A leucine on one strand of the target, touched by two loops of a nanobody, sits in the middle of this binding site. The target is the SseB C-terminal domain-containing protein of Arenimonas oryziterrae. All structures and changes in binding described here are predicted, not measured.

Target: MSAEWEQLDRTAKSAMTAVLKKYRDVQCAYLLKRFDEGGVSHFTLSIVFDGEANSEAINAAISAFAGVAPPEKELEVLLLTPDLQRKVIAQAKAEPFYVRD

Starting nanobody: QVQLVESGGGLVQAGDSLRLSCAASGRGLSLLTVAWFRQAPGKEREFVAAIKMDTGSTYYADSVRGRFTISKDNAKNTVNLRMNSLKSEDTAIYYCAAVRLLGRFFPTRPDEYEYWGQGTQVTVSS

The two are predicted to dock like this:
């Protein structure tokens, strides 16, 4: 991962943490990099909610990412079920950047 | 959590049109990316088309672009695939699949989709 990618990753995680912590129904969140069929990389925010998805929390995270990312970098948002969360942890060896205290 | 049921398959002649429907039930349906895949005998499942339930944005495989149209009806929670100018190579089992993924990205690999219907057979005779 290049230095630019590492800095965007850290900055995006910091910005999104600041807004997600305002929403008590966000349990935890992951930020993963994905590549599409053309080799273009995308960031995916994967969120666990305590029930129904909260559109305000999702929009706040999208806005926070947009505030620090180049205009051409867009954020995908994946909503995790318990089954999908297990797959994300196992397959990507992923750790959340945000966990509700 | 999400259930998908396909319908509308059948036997048609080359050049005919056919409309498939995918009925979705469960929670968070407006957050779904919904896709059609198809699997011909002896082949792997291949991506056909997808739609974002929130924006209505669509994406098509090159082999069907211009012939197939994917659309949604949020009131009925259905996704439809209108297939025009059908060819024998369109013969396959058609599957509806879904994942709660927001944004402009359309996954085209089957392992990126969480929910699957049972499939509906489309057979195109010459």
């Amino acid at each position: 991962m290049s230095a630019e990618w590492e800095q965007l990753d850290r900055t995006a995680k910091s910005a999104m943490t600041a807004v997600l912590k305002k929403y008590r129904d966000v349990q935890c969140a992951y930020l993963l990099k994905r590549f599409d069929e053309g080799g273009v990389s995308h960031f995916t925010l994967s969120i666990v909610f305590d029930g129904e998805a909260n559109s305000e929390a999702i929009n706040a995270a999208i806005s926070a990412f947009a505030g620090v990312a180049p205009p051409e970098k867009e954020l995908e948002v994946l909503l995790l079920t318990p089954d999908l969360q297990r797959k994300v942890i196992a397959q990507a060896k992923a750790e959340p950047f945000y966990v509700r205290d | 959590q999400v259930q998908l049921v396909e319908s509308g398959g059948g036997l048609v002649q080359a050049g005919d049109s056919l409309r498939l429907s995918c009925a979705a039930s469960g929670r968070g349906l407006s957050l779904l990316t919904v896709a059609w895949f198809r699997q011909a005998p002896g082949k792997e499942r291949e991506f056909v088309a997808a739609i974002k339930m929130d924006t209505g944005s669509t994406y098509y495989a090159d082999s069907v672009r211009g012939r197939f149209t994917i659309s949604k009806d949020n009131a009925k929670n259905t996704v439809n695939l209108r297939m025009n100018s059908l060819k024998s190579e369109d013969t396959a089992i058609y599957y509806c699949a879904a994942v709660r993924l927001l944004g402009r990205f359309f996954p085209t690999r089957p392992d990126e989709y969480e929910y699957w219907g049972q499939g509906t057979q489309v057979t195109v005779s010459s």

Numbering runs sequentially along each chain, not by an antibody scheme, and replacements are always in the binder. That leucine is target Leu79. The starting nanobody is the current lead until a mutant displaces it.

## R27N and L101V

Arg27 in CDR1 forms a salt bridge with target Glu52, and Leu101 in CDR3 rests on target Leu78. What happens with R27N and L101V together?

Prediction: Computed affinity is much lower, and no reliable binding pose emerges. This mutant alone cannot separate the two replacements.

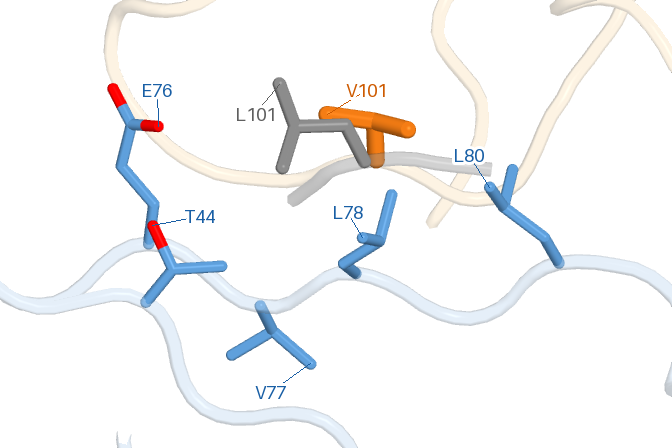
L101V beside target Glu76, Val77 and Leu78, with the old side chain gray, the new one orange and target residues blue. Only one of the repeated predictions is pictured each time, with dashes for its possible hydrogen bonds; the text counts only contacts that most of the models share.

## G103E

Gly103 in CDR3 only brushes target Leu75 and Glu76. How does G103E fare?

Prediction: It comes out far behind in the prediction, with no dependable placement. Crowding, backbone strain or repulsion from Glu76 could contribute.

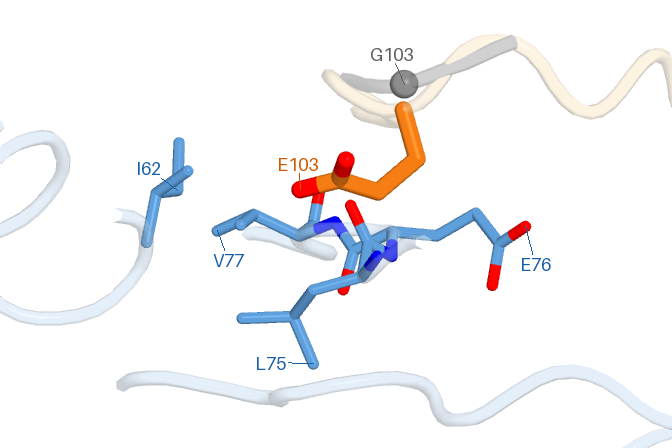
G103E, laid onto the current lead's pose, near target Leu75 and Glu76.

## R100W

Arg100 in CDR3 lies against target Leu79, and their backbones share a hydrogen bond. What does R100W do?

Prediction: The mutant badly underperforms in silico, and its pose is uncertain. The bulky indole may disturb the backbone pairing.

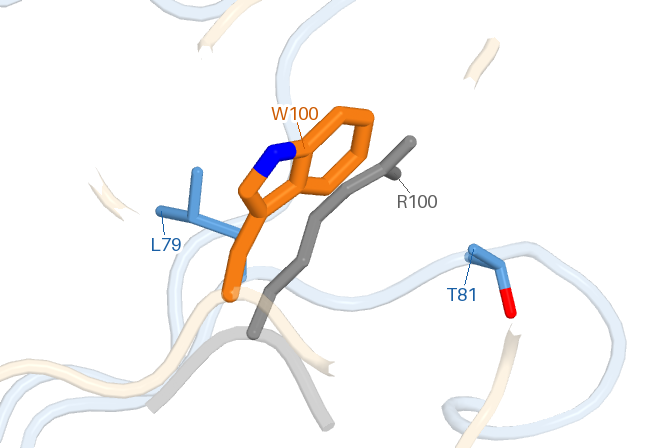
R100W beside target Leu79 and Thr81.

## G103S and R104W

Next to the lightly engaged Gly103, binder Arg104 leans on target Glu74 and forms a salt bridge with it. What follows from G103S plus R104W?

Prediction: Modelled binding is far weaker, without a trustworthy pose. Losing the charge pair, the glycine or both could explain it.

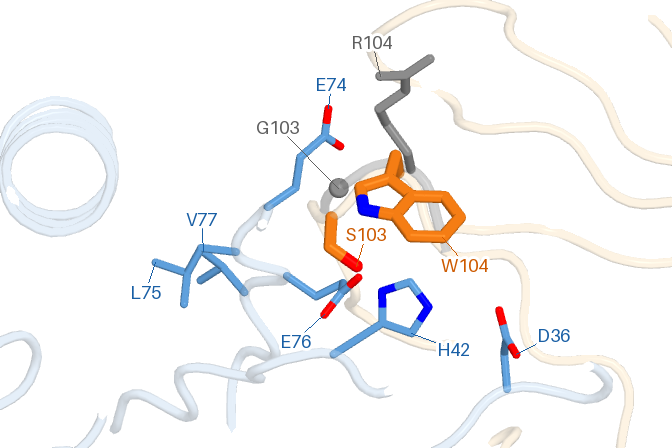
G103S and R104W, laid onto the current lead's pose, near target Glu74, Leu75 and Glu76.

## L101V

Leu101 covers target Leu78. What does L101V do on its own?

Prediction: Computed affinity is again much lower, with no convincing pose, so this replacement suffices for a large loss without R27N. The shorter valine probably cannot reach across Leu78.

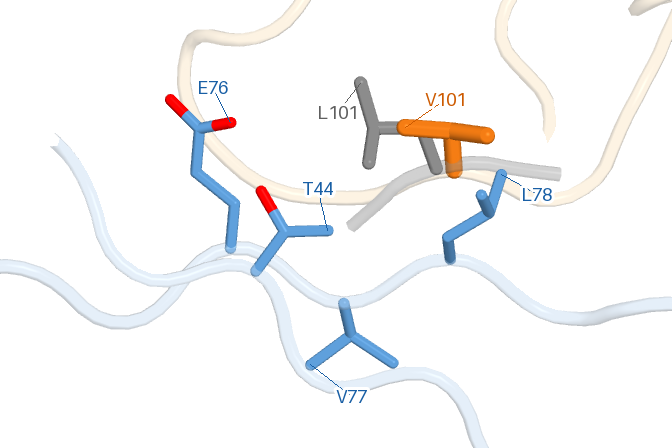
L101V beside target Thr44, Glu76 and Leu78.

## R100F and L101M

Arg100 and Leu101 meet target Leu79 and Leu78, respectively. How do R100F and L101M compare?

Prediction: The pair underperforms in silico. Both packing contacts and the backbone hydrogen bond persist, so the contacts do not explain the loss.

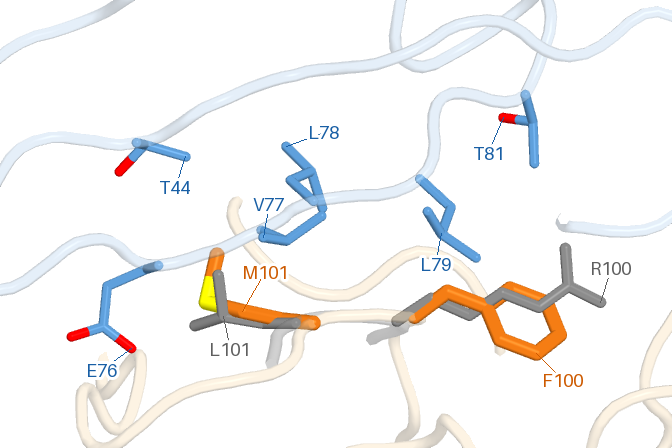
R100F and L101M along target Leu78 and Leu79.

## G103A

Gly103 skims target Leu75 and Glu76. What about G103A, which adds a methyl group?

Prediction: This mutant is predicted to bind far more weakly and cannot be placed reliably. Alanine is uncharged, which suggests that space or backbone shape is the constraint.

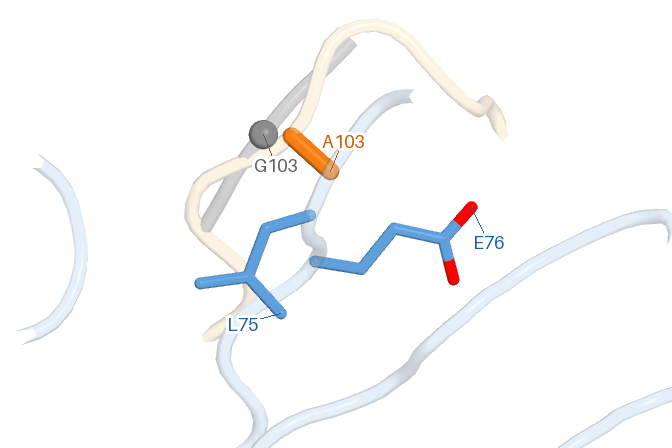
G103A next to target Leu75 and Glu76.

## L31I

Leu31 in CDR1 sits against target Leu79. What happens when L31I moves the side chain's branch point?

Prediction: It falls far behind in the prediction, leaving the pose unresolved. Branching next to the backbone may misdirect the side chain or distort the loop.

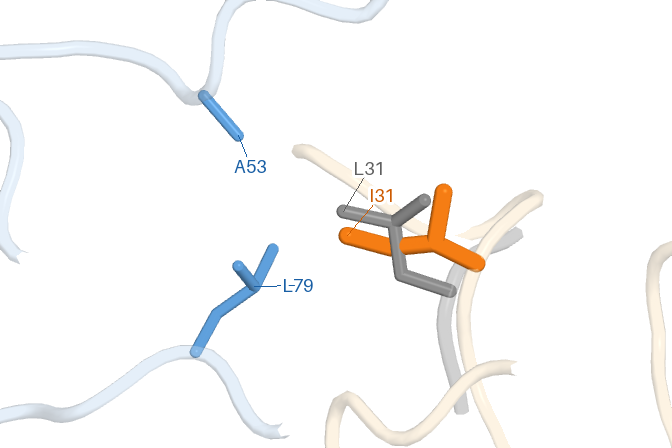
L31I near target Ala53 and Leu79.

## F105K

Phe105 in CDR3 lies against target Asp36 and Glu76. How does F105K fare beside these acids?

Prediction: Expected affinity is much lower, and no clear pose results. A flexible lysine apparently cannot stand in for the ring's broad surface, despite its complementary charge.

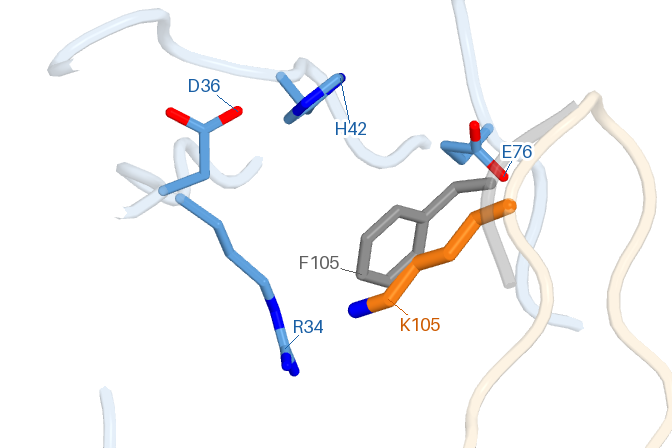
F105K among target Arg34, Asp36 and Glu76.

## G28D

Gly28 in CDR1 has no consistent target contact. What does G28D bring?

Prediction: It outperforms in silico and becomes the current lead. Asp28 rests on target Ala53 and hydrogen-bonds to its backbone. That grip on the loop seems to outweigh both the like charge of nearby target Glu52 and the lost contact between binder Leu102 and target Ile58.

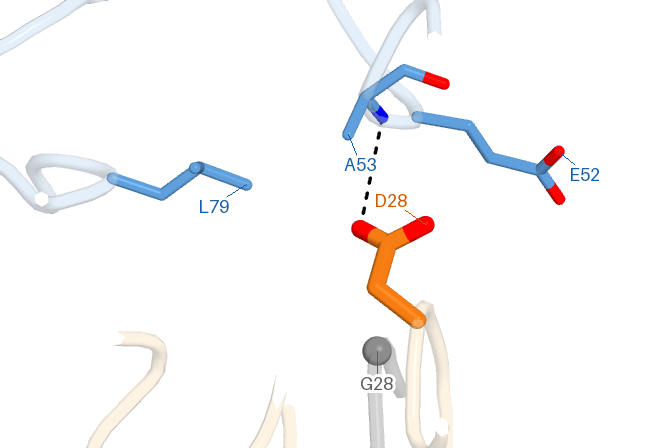
G28D beside target Glu52 and Ala53.

## S30G

Ser30 in CDR1 also lacks a steady partner on the target. Does S30G matter?

Prediction: Computed affinity is essentially unchanged, so serine stays. Gly30 finds no partner either, and new hydrogen bonds involving backbone atoms, linking binder Arg104 and Phe105 to target Glu76, bring no evident gain.

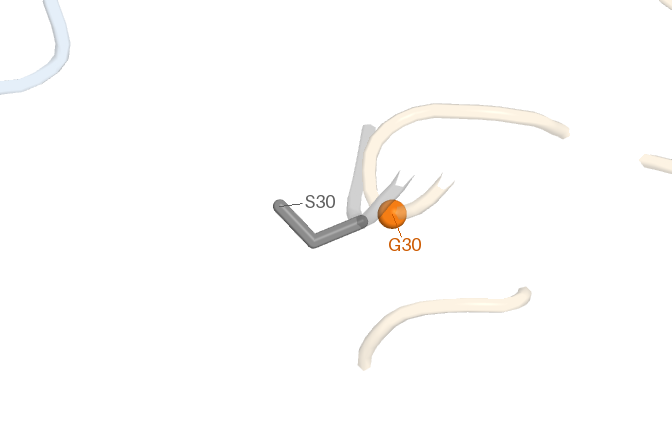
S30G, with no target residue close enough to draw.

## V99I

Val99 in CDR3 grazes target Leu78 and Leu84. What comes of V99I?

Prediction: The mutant is predicted to bind more tightly, and V99I joins G28D in the current lead. Ile99 now packs against Leu78, its extra carbon probably filling a hydrophobic gap.

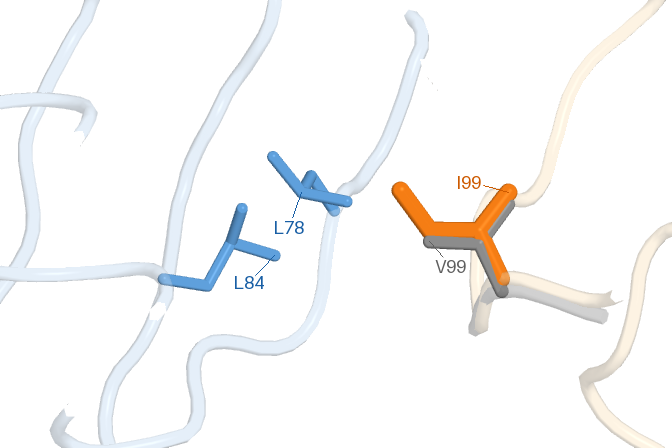
V99I beside target Leu78 and Leu84.

## L31W and I99L

Leu31 now makes only glancing contact with target Ala53 and Leu79, while Ile99 presses on target Leu78. What about L31W with I99L?

Prediction: The pair comes out far behind in the prediction. Trp31 reaches target Ala53, Ser55, Ile58 and Leu79, and Leu99 still meets Leu78, but binder Asp28 loses its hydrogen bond to Ala53 and its closeness to target Glu52. The large ring may displace CDR1, though I99L could also be responsible.

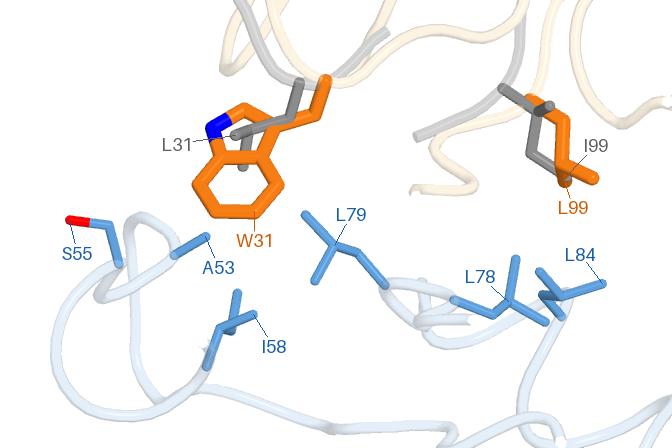
L31W and I99L with target Ala53, Ile58, Leu78 and Leu79.

## L31Y and F105W

Leu31 lightly touches target Ala53 and Leu79, and Phe105 contacts target Asp36 and Glu76. How do L31Y and F105W perform?

Prediction: Modelled affinity is higher, and both enter the current lead. Tyr31 packs against target Ala53, Ile58 and Leu79, Trp105 against target Arg34 and Glu76, and binder Asp28 gains contact with target Glu52. Broader aromatic packing is a plausible reason, but neither replacement is tested alone.

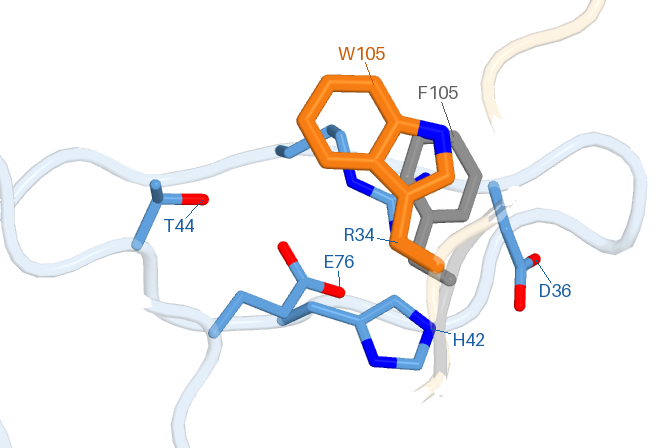
F105W among target Arg34, Asp36 and Glu76.

## G103V

Gly103 now just grazes target Leu75. What does G103V do in this setting?

Prediction: It underperforms severely in silico, with no credible pose. As with the other side chains tried here, the loop may lack room or need glycine's backbone freedom.

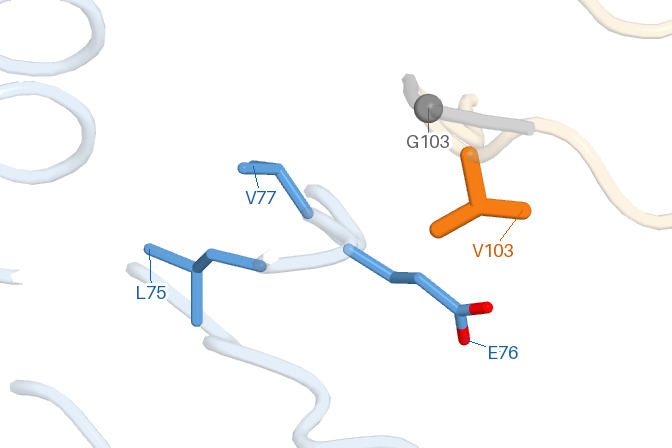
G103V near target Leu75, Glu76 and Val77.

## L101F

Leu101 still rests on target Leu78. How does a ring, through L101F, compare?

Prediction: The mutant is expected to bind more weakly. Phe101 keeps Leu78 and adds target Glu76, but binder Trp105 loses its contact with Glu76. The two rings may compete for that surface.

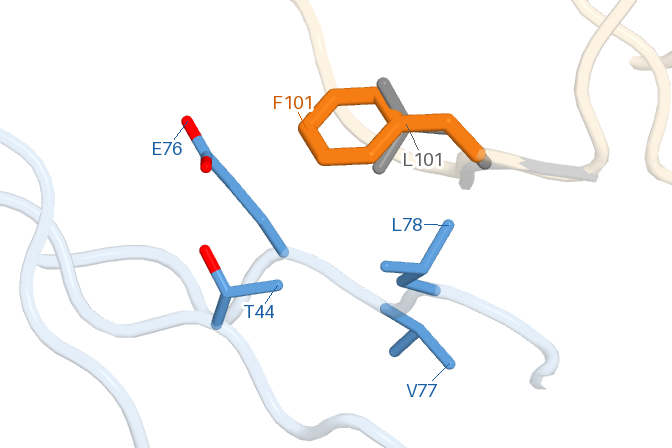
L101F beside target Glu76 and Leu78.

## L102M

Leu102 in CDR3 packs against target Val77 and pairs with its backbone. What changes with L102M?

Prediction: It draws level in the prediction, and leucine is retained. Met102 keeps both interactions and also reaches target Ile58 and Leu79. The cost of ordering a flexible side chain may cancel the added packing.

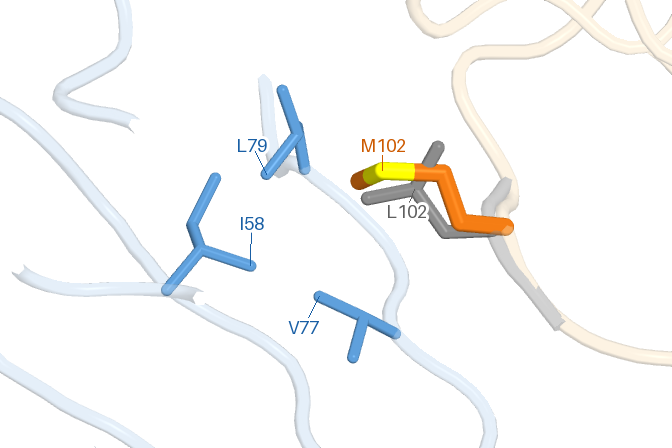
L102M with target Ile58, Val77 and Leu79.

## R100K and L102F

Arg100 and Leu102 hold target Leu79 and Val77, respectively, through packing and backbone hydrogen bonds. What results from R100K with L102F?

Prediction: Computed affinity is much lower. Those interactions survive and Phe102 reaches target Ile62, but binder Ile99 loses contact with target Leu84. The ring may shift CDR3, or lysine may substitute poorly for arginine.

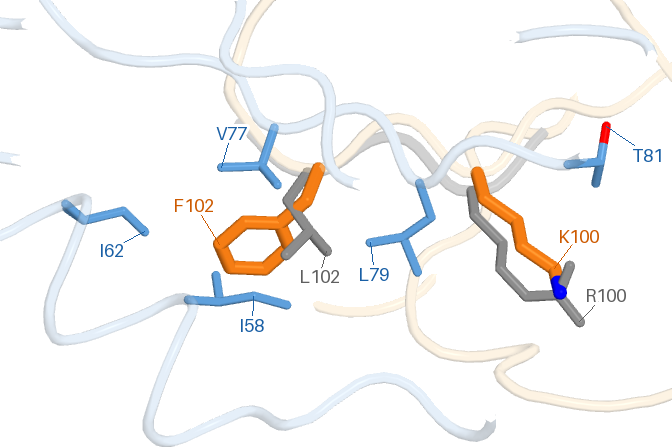
R100K and L102F near target Ile62, Val77 and Leu79.

## The design and its lessons

The best design carries G28D, L31Y, V99I and F105W. It is predicted to bind far more tightly than the start, with a confidently modelled interface.

Final nanobody: QVQLVESGGGLVQAGDSLRLSCAASGRDLSYLTVAWFRQAPGKEREFVAAIKMDTGSTYYADSVRGRFTISKDNAKNTVNLRMNSLKSEDTAIYYCAAIRLLGRWFPTRPDEYEYWGQGTQVTVSS

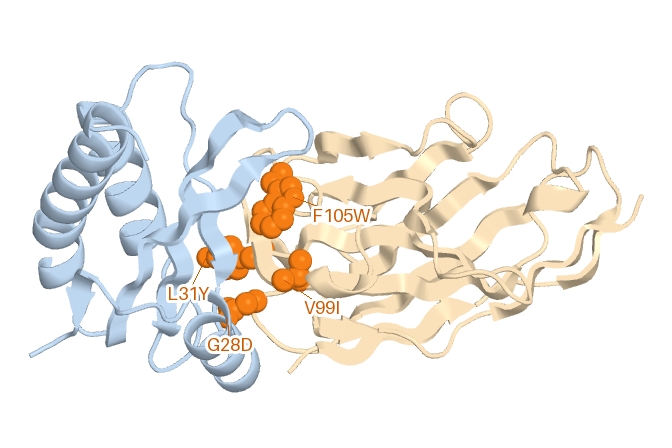
The final complex, with the target pale blue, the binder pale orange and side chains that differ from the start as orange spheres.

The predictions favor a CDR3 running along the target strand, with binder Arg100 and Leu102 pairing with the backbones of target Leu79 and Val77. Binder Ile99 and Leu101 supply aliphatic cover for target Leu78, and position 102 accepts leucine or methionine. Aromatic Tyr31 and Trp105 are favored as a pair. Polar contacts ring this core: binder Asp28 to the backbone of target Ala53, Arg104 to target Glu74, and Glu114 to target Thr81.

In the binder, the predictions argue against replacing Gly103, and against valine or phenylalanine at 101, tryptophan at 100, isoleucine at 31 and lysine at 105. Extra contacts alone are not enough: larger side chains appear to help only where they fit alongside their neighbors.